Mutational analysis of a minibinder against a PadR family regulator

The target was a bacterial PadR family transcriptional regulator, with the sequence: MKEQNELKKGSTQTLILAVLSDSPSHGYAIAREIERRSASALKMGEGALYPALRALETDGFISSAWEVQISGPARKVYTLTGKGHGELARQRSAWQKFSDAVNSVIGGAPHGQPT

The starting design was a 65-residue minibinder: MLSEKVLESIVRSAQNLDEEEIEALVKQFDEEEVKQLIKYGKKNKGFDKRFLKAIYKEYRKYRKQ

Modelled complex:
């Protein structure tokens, strides 16, 4: 269904935004961090990663700059923009509401918001 | 636009990369950067042939869609 594709696309972007909210990163590091945080449950192949990064940059949620290294090739480093922080907050909220709704039906206890 | 410093770093580094590393590097370029690298490669005869091939492959993707 169209809604499933939109949810899948939003999940990929949300994961990228979440990683970048902690620090700027290059593409390989973003993919590795997603795998690490998810205990390898989520894996992002190059075919999904770079199109998602380009879409996020086109929409103004991230920016990029090339970084020259002493050793190894120059790499493109991505940084979350202010607009990107707002979008991540929106997506976190939407996920929380969805998760709470699902848990209410299947019997999971709602949890408090940590601070 | 890639700066001259970044271009020189990329060109120098490509000589030491395997094909998988070259493909991973090339996927990071946007359309304008791919065009810039093609133009630069035409002027610099020392440009790594495998790297140029990968850049043209990426360029074809933009031209097709």
């Amino acid at each position: 269904m169209k809604e499933q594709n939109e949810l899948k696309k939003g999940s990929t972007q949300t994961l990228i935004l979440a990683v970048l909210s902690d620090s700027p990163s290059h593409g390989y590091a973003i993919a590795r961090e997603i795998e690490r945080r998810s205990a390898s449950a989520l894996k992002m192949g190059e075919g999904a990663l770079y199109p998602a990064l380009r879409a996020l940059e086109t929409d103004g949620f991230i920016s990029s700059a090339w970084e020259v290294q002493i050793s190894g090739p120059a790499r493109k480093v991505y940084t979350l923009t202010g607009k990107g922080h707002g979008e991540l907050a929106r997506q976190r909220s939407a996920w929380q509401k969805f998760s709470d709704a699902v848990n209410s039906v299947i019997g999971g206890a709602p949890h408090g918001q940590p601070t | 636009m890639l700066s001259e410093k970044v271009l020189e770093s990329i060109v120098r580094s490509a000589q030491n990369l395997d094909e998988e590393e070259i493909e991973a590097l090339v996927k990071q370029f946007d359309e304008e950067e791919v065009k810039q690298l093609i133009k630069y490669g035409k002027k610099n005869k020392g440009f790594d042939k495998r790297f140029l091939k990968a850049i043209y492959k990426e360029y074809r993707k933009y031209r097709k869609q």

All structures were computed rather than measured, and every statement about binding rests on a prediction.

1. The first design changed binder Ile10 to Met and Leu17 to Val, which reduced predicted binding relative to the starting design, the initial incumbent. Met10 kept the helix 1 contacts with target Trp66 and Ala74 and added Pro73, which Val17 also touched. However, binder Gln28 lost its hydrogen bonds to target Lys76, and binder Asp30 its salt bridge there, perhaps outweighing the added packing.

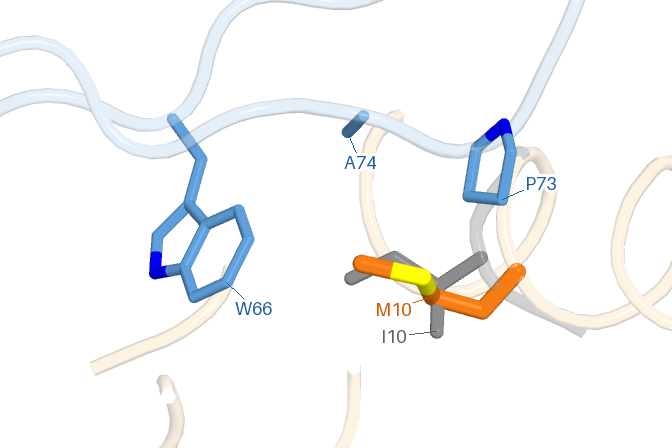
Binder Ile10 to Met beside target Trp66, Pro73 and Ala74, with the old side chain gray, the new one orange and target residues blue. Dashes in these pictures mark polar contacts in a single prediction; the text counts only contacts that most of the models share.

2. Following Phe29 to Tyr, the binder was predicted to bind more weakly. This loop residue still lay against target Trp66, but binder Ile10 lost Trp66 and Ala74, and helix 1 made new contacts with target Gly72 and Ala74. The added hydroxyl may have been hard to accommodate without shifting the binder.

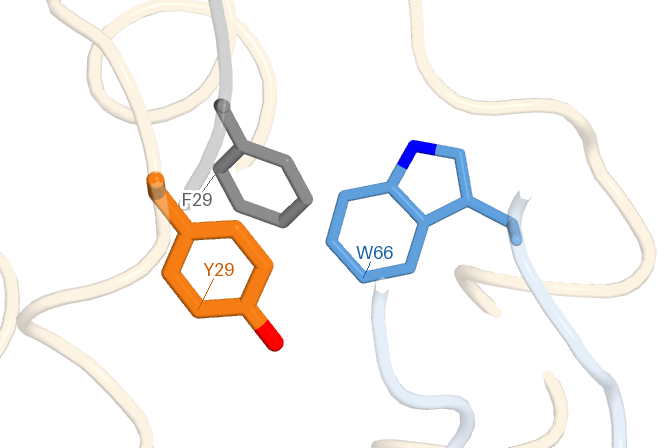
Binder Phe29 to Tyr, with target Trp66.

3. For Ser13 to Ala with Ala54 to Ile, the computed verdict was worsened binding. Ala13 in helix 1 touched target Gly72 as well as Pro73, while position 54 in helix 4 had no lasting target contact in either form. Binder Leu25 came away from target Trp66, a possible cost that could not be assigned to either mutation.

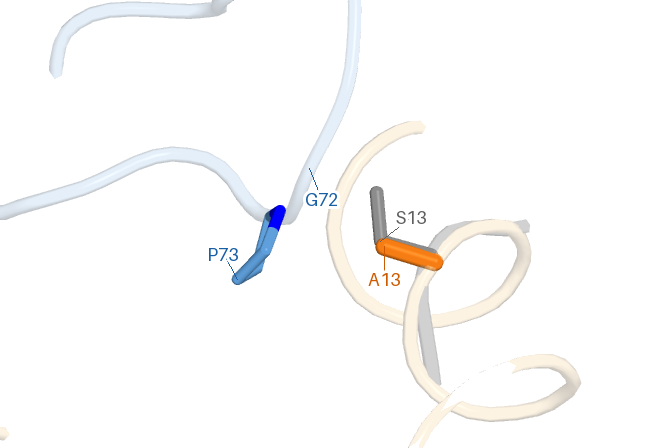
Binder Ser13 to Ala, with target Gly72 and Pro73.

4. The design combining Ser13 to Glu and Lys27 to Glu was expected to bind about as well as the incumbent, which was retained. In helix 2, Glu27 replaced a salt bridge to target Glu46 with a pairing of like charges, but kept its contact with target Tyr50 and its backbone hydrogen bond to Arg54. Glu13 reached target Gly72, and binder Tyr62 gained a hydrogen bond to Arg54. Either the salt bridge mattered little or these gains offset its loss.

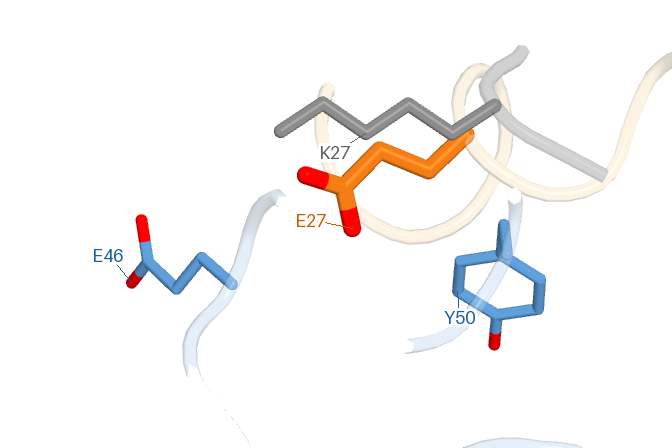
Binder Lys27 to Glu, with target Glu46 and Tyr50.

5. Phe29 to Leu did essentially nothing to predicted binding and was not adopted. Leucine rested on target Trp66 as phenylalanine had, and no other contact changed. Since tyrosine had fared worse, the site appeared to need a nonpolar side chain, though not necessarily a ring.

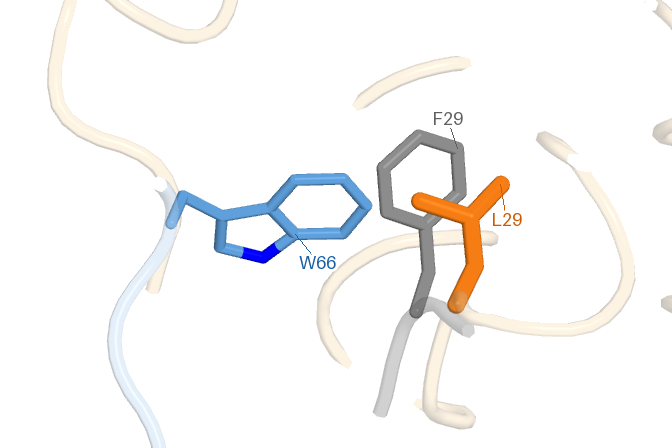
Binder Phe29 to Leu, with target Trp66.

6. Following Ser9 to Ala, the binder was predicted to bind more strongly, and this design became the incumbent. Both residues packed from helix 1 against target Val68, but alanine is a better match for a nonpolar neighbor and favors helix formation. It may have let the binder settle closer to the target loop: binder Leu17, Glu21 and Leu25 gained contacts with Gly72, Pro73 and Ala74, respectively, although Gln28 lost one hydrogen bond to target Lys76.

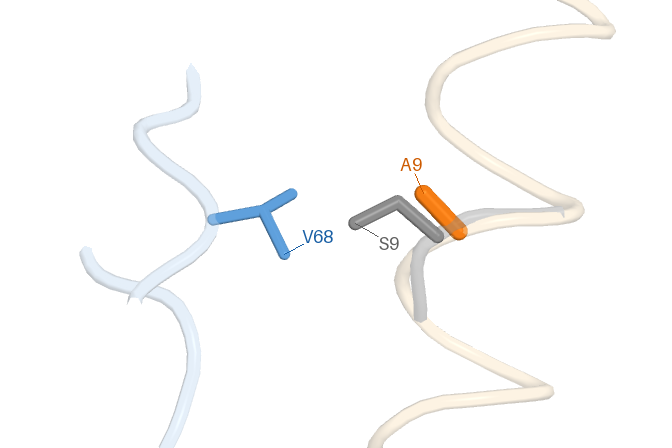
Binder Ser9 to Ala beside target Val68, with the old binder superimposed on the new pose.

7. For Glu21 to Asp with Phe29 to Trp, the predicted verdict was greatly worsened binding. Glu21 in helix 2 had touched target Pro73, while Phe29 had packed against Trp66 and hydrogen-bonded through its backbone to Arg54. The variant could not be placed reliably on the target, so crowding by the larger ring remained a conjecture.

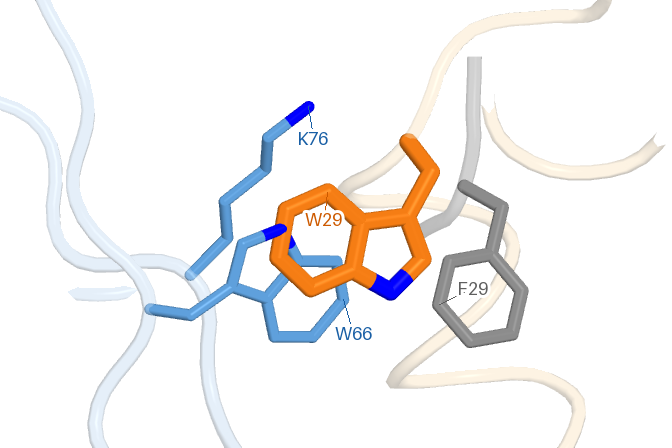
Binder Phe29 to Trp beside target Trp66 and Lys76, with the variant overlaid on the earlier design's pose.

8. The design carrying Glu21 to Phe and Leu25 to Val was expected to bind far less avidly than the incumbent. Phe21 only grazed target Pro73, and Val25 kept Trp66 but exchanged Ala74 for Pro73. Binder Asp30 also came near the like-charged target Glu57. Valine, shorter and less suited to a helix, may have loosened the fit, but its effect was not isolated.

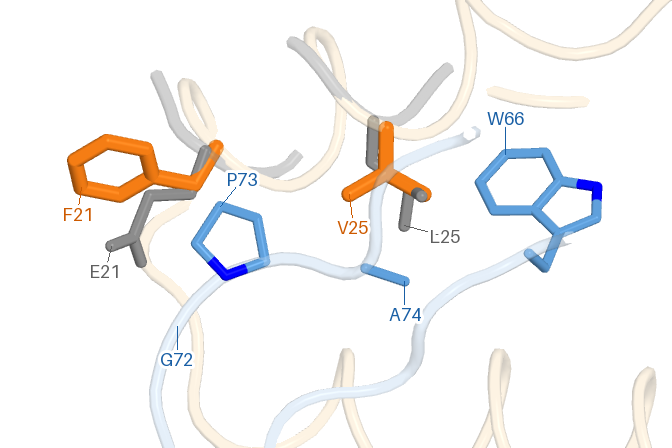
Binder Leu25 to Val and Glu21 to Phe, with target Trp66, Gly72, Pro73 and Ala74.

9. Phe29 to Tyr together with Glu58 to Asp sharply reduced predicted binding. No dependable pose emerged to show the new contacts. Glu58 in helix 4 had only brushed target Arg54, and tyrosine at position 29 had already scored poorly alone, making it the likelier cause.

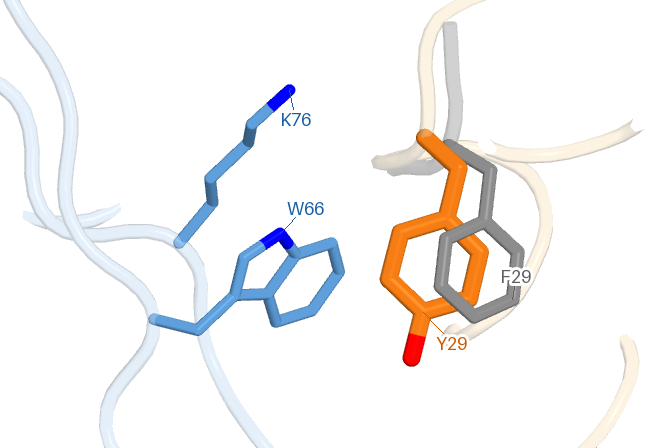
Binder Phe29 to Tyr beside target Trp66 and Lys76, with the variant overlaid on the earlier design's pose.

10. Following Lys27 to Arg, the binder was predicted to bind about as strongly as before, and lysine was kept. Arginine preserved the salt bridge to target Glu46, the packing on Tyr50 and the backbone hydrogen bond to Arg54, as befits another long, positive side chain.

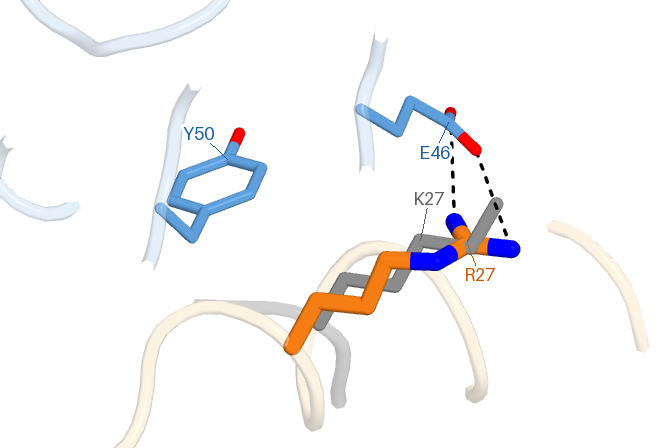
Binder Lys27 to Arg, with target Glu46 and Tyr50.

11. For Asp30 to Asn with Tyr62 to Ile, the computed verdict was improved binding, and both mutations were carried forward. Loop residue 30 gave up its salt bridge to target Lys76 for light contact with Arg54, Glu57 and Lys76. In helix 4, Ile62 packed against Arg54 where tyrosine had formed a hydrogen bond. Binder Gln28 also engaged Lys76 more fully, and Gln65 reached target Pro51. A neutral amide may have suited the mixed charges around position 30, although the two mutations were not tested separately.

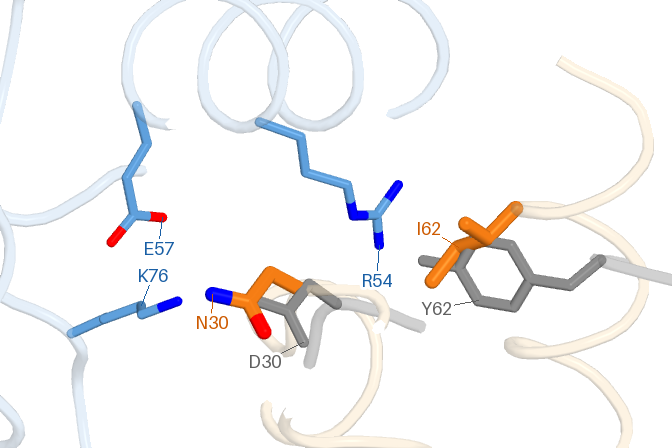
Binder Asp30 to Asn and Tyr62 to Ile, with target Arg54, Glu57 and Lys76.

12. The design with Glu21 to Trp and Asn30 to Tyr was expected to bind much less avidly than the incumbent. Trp21 still touched target Pro73, and Tyr30 packed against Arg54 and Glu57, hydrogen-bonding to the latter. Yet binder Lys27 lost its hold on target Tyr50 and Arg54, and Gln28 its packing on Lys76, suggesting that the added bulk displaced helix 2.

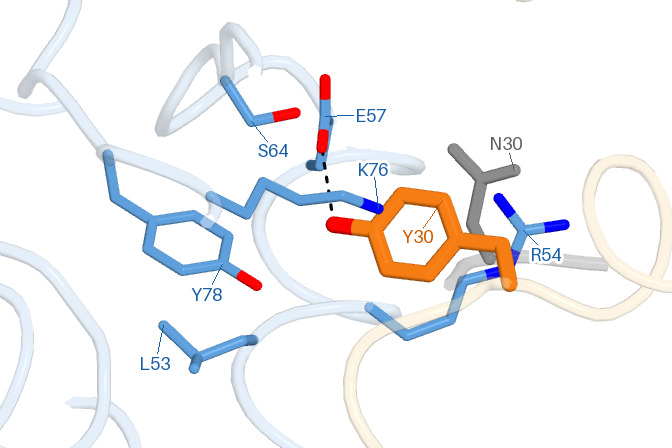
Binder Asn30 to Tyr, with target Leu53, Arg54, Glu57, Ser64, Lys76 and Tyr78.

13. Gln28 to Asn with Gln65 to Phe greatly reduced predicted binding. From helix 2, Gln28 had touched target Tyr50, Trp66, Arg75 and Lys76, and its side chain had hydrogen-bonded to the backbone of Ala74 and Lys76. Asparagine, one carbon shorter, lost those side-chain bonds along with Tyr50 and Arg75, probably for lack of reach. Phe65, at the binder's end, also left target Pro51.

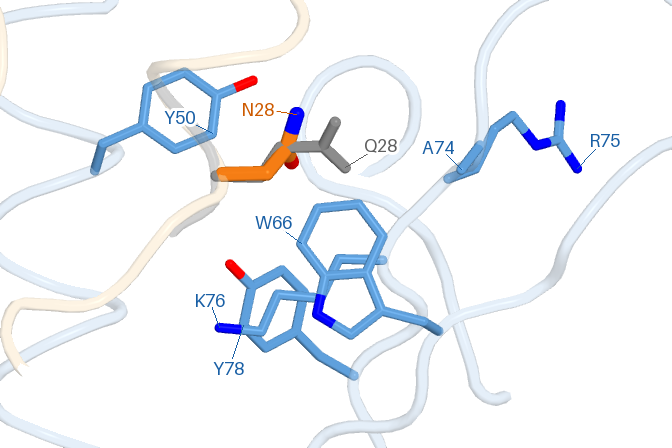
Binder Gln28 to Asn, with target Tyr50, Trp66, Ala74, Arg75, Lys76 and Tyr78.

14. Following Asn30 to Pro, the binder was predicted to bind far more weakly. Asparagine had lain only lightly against target Arg54, Glu57 and Lys76, yet the variant had no reliable pose. Proline restricts the backbone and lacks an amide hydrogen, so it may have distorted the loop that also carried binder Phe29.

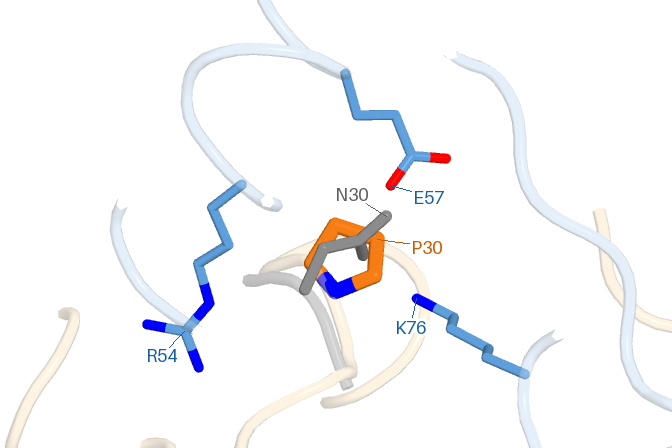
Binder Asn30 to Pro, with target Arg54, Glu57 and Lys76.

15. For Glu21 to Arg with Gln28 to Glu, the computed verdict was much worsened binding. Arg21 made no sustained target contact, and binder Leu17 and Leu25 lost target Gly72 and Ala74. Glu28 gained a hydrogen bond to target Tyr78 but lacked glutamine's side-chain bonds to the Ala74 and Lys76 backbone. A carboxylate cannot donate to backbone carbonyls as an amide can, which may explain part of the decline.

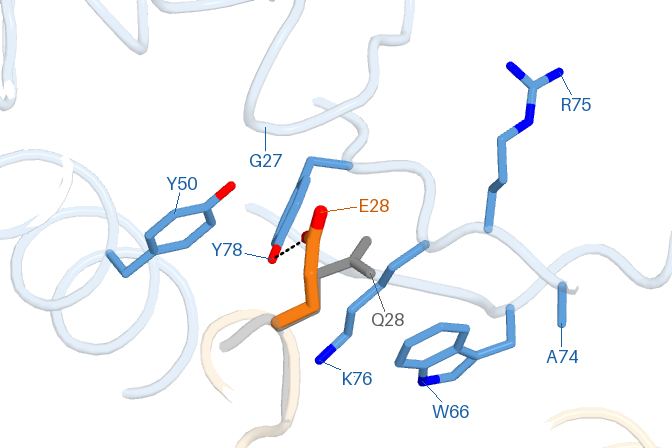
Binder Gln28 to Glu, with target Gly27, Tyr50, Trp66, Ala74, Arg75, Lys76 and Tyr78.

16. The design bearing Leu2 to Met and Glu58 to Leu was expected to bind more avidly than the incumbent, and replaced it. Met2, near the amino terminus, packed against target Trp66 as leucine had, while Leu58 made only slight contact with Arg54 where glutamate had formed a salt bridge. Binder Ile10 regained target Ala74, and Gln65 lost Pro51. Flexible methionine may have fitted the tryptophan better, but the contacts did not clearly explain the gain.

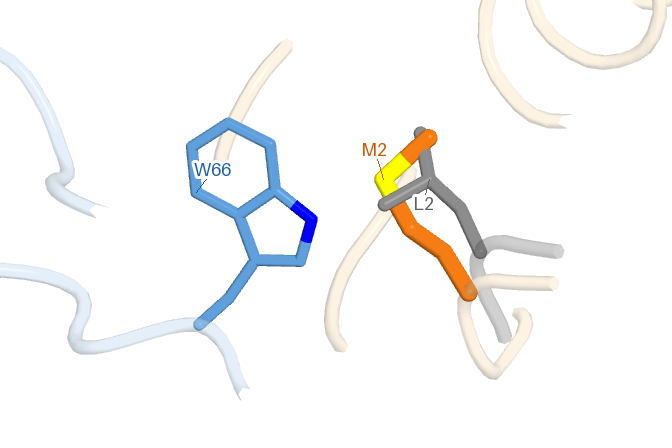
Binder Leu2 to Met, with target Trp66.

17. Lys27 to Asn with Gln28 to Tyr strongly reduced predicted binding. Asn27 traded the salt bridge to target Glu46 for a hydrogen bond. Tyr28 extended its packing to target Lys76 and Tyr78 but lost the side-chain bonds to the target backbone, and binder Leu17 and Glu21 lost Gly72 and Pro73. Given the earlier tolerance at position 27, the loss of glutamine seemed the likelier cause.

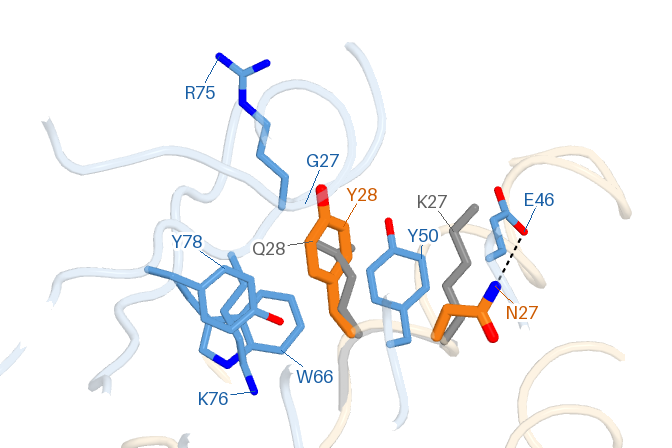
Binder Gln28 to Tyr and Lys27 to Asn, with target Gly27, Glu46, Tyr50, Trp66, Arg75, Lys76 and Tyr78.

18. Following Ile10 to Lys and Leu17 to Met, the binder was predicted to bind much more weakly. Ile10 had rested on target Trp66 and Ala74, and loop residue Leu17 on Gly72 and Pro73. The variant's placement was too uncertain to interpret, though a charge would plausibly be unwelcome against this nonpolar surface.

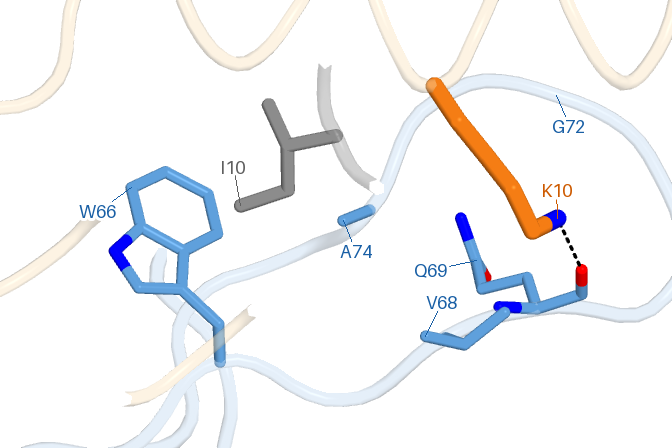
Binder Ile10 to Lys, with target Trp66, Val68, Gln69, Gly72 and Ala74.

19. For Ile10 to Gln with Glu21 to His, the predicted verdict was worsened binding. His21 kept target Pro73, but polar Gln10 scarcely met Trp66 and Ala74, and binder Ala9 and Leu17 lost Val68 and Gly72. Isoleucine's branched, nonpolar shape may have helped seat helix 1, although it was never replaced alone.

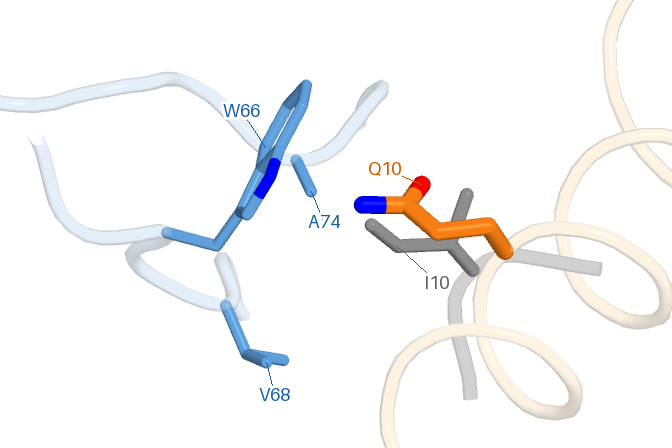
Binder Ile10 to Gln, with target Trp66, Val68 and Ala74.

The best design overall was design 16, which carried Leu2 to Met, Ser9 to Ala, Asp30 to Asn, Glu58 to Leu and Tyr62 to Ile. It was predicted to bind far better than the starting design, with a confidently modelled interface. Its sequence was: MMSEKVLEAIVRSAQNLDEEEIEALVKQFNEEEVKQLIKYGKKNKGFDKRFLKAIYKLYRKIRKQ

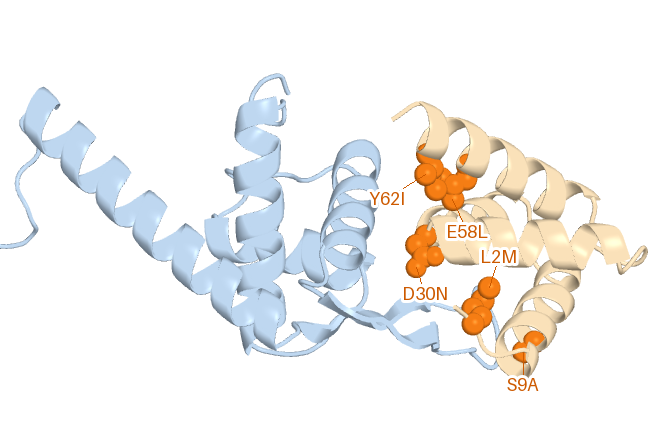
The final complex, with the target pale blue, the binder pale orange and side chains that differ from the start as orange spheres.

The predictions favored nonpolar cover for target Trp66, supplied by binder Met2, Val6, Ile10, Leu25 and Phe29, with leucine an acceptable alternative at 29. Binder Glu33 added a hydrogen bond to Trp66 and a salt bridge to target Lys76, but was never varied. Along the target loop from Val68 to Ala74, they favored small, nonpolar Ala9 and the retention of Leu17 and Glu21. Binder Gln28 appeared to offer the length and amide needed to reach the target backbone at Ala74 and Lys76. Near target Arg54 and Glu57, the favored combination was neutral Asn30, finally hydrogen-bonded to Glu57, with nonpolar Leu58 and Ile62, whereas charge at binder position 27 seemed less critical.

The predictions argued against tyrosine at binder position 29 and proline at 30. On the weaker evidence of paired mutations, they also disfavored tryptophan at 29, tyrosine at 30, valine at 25, polar or charged residues at 10, and every replacement tried for Glu21 and Gln28.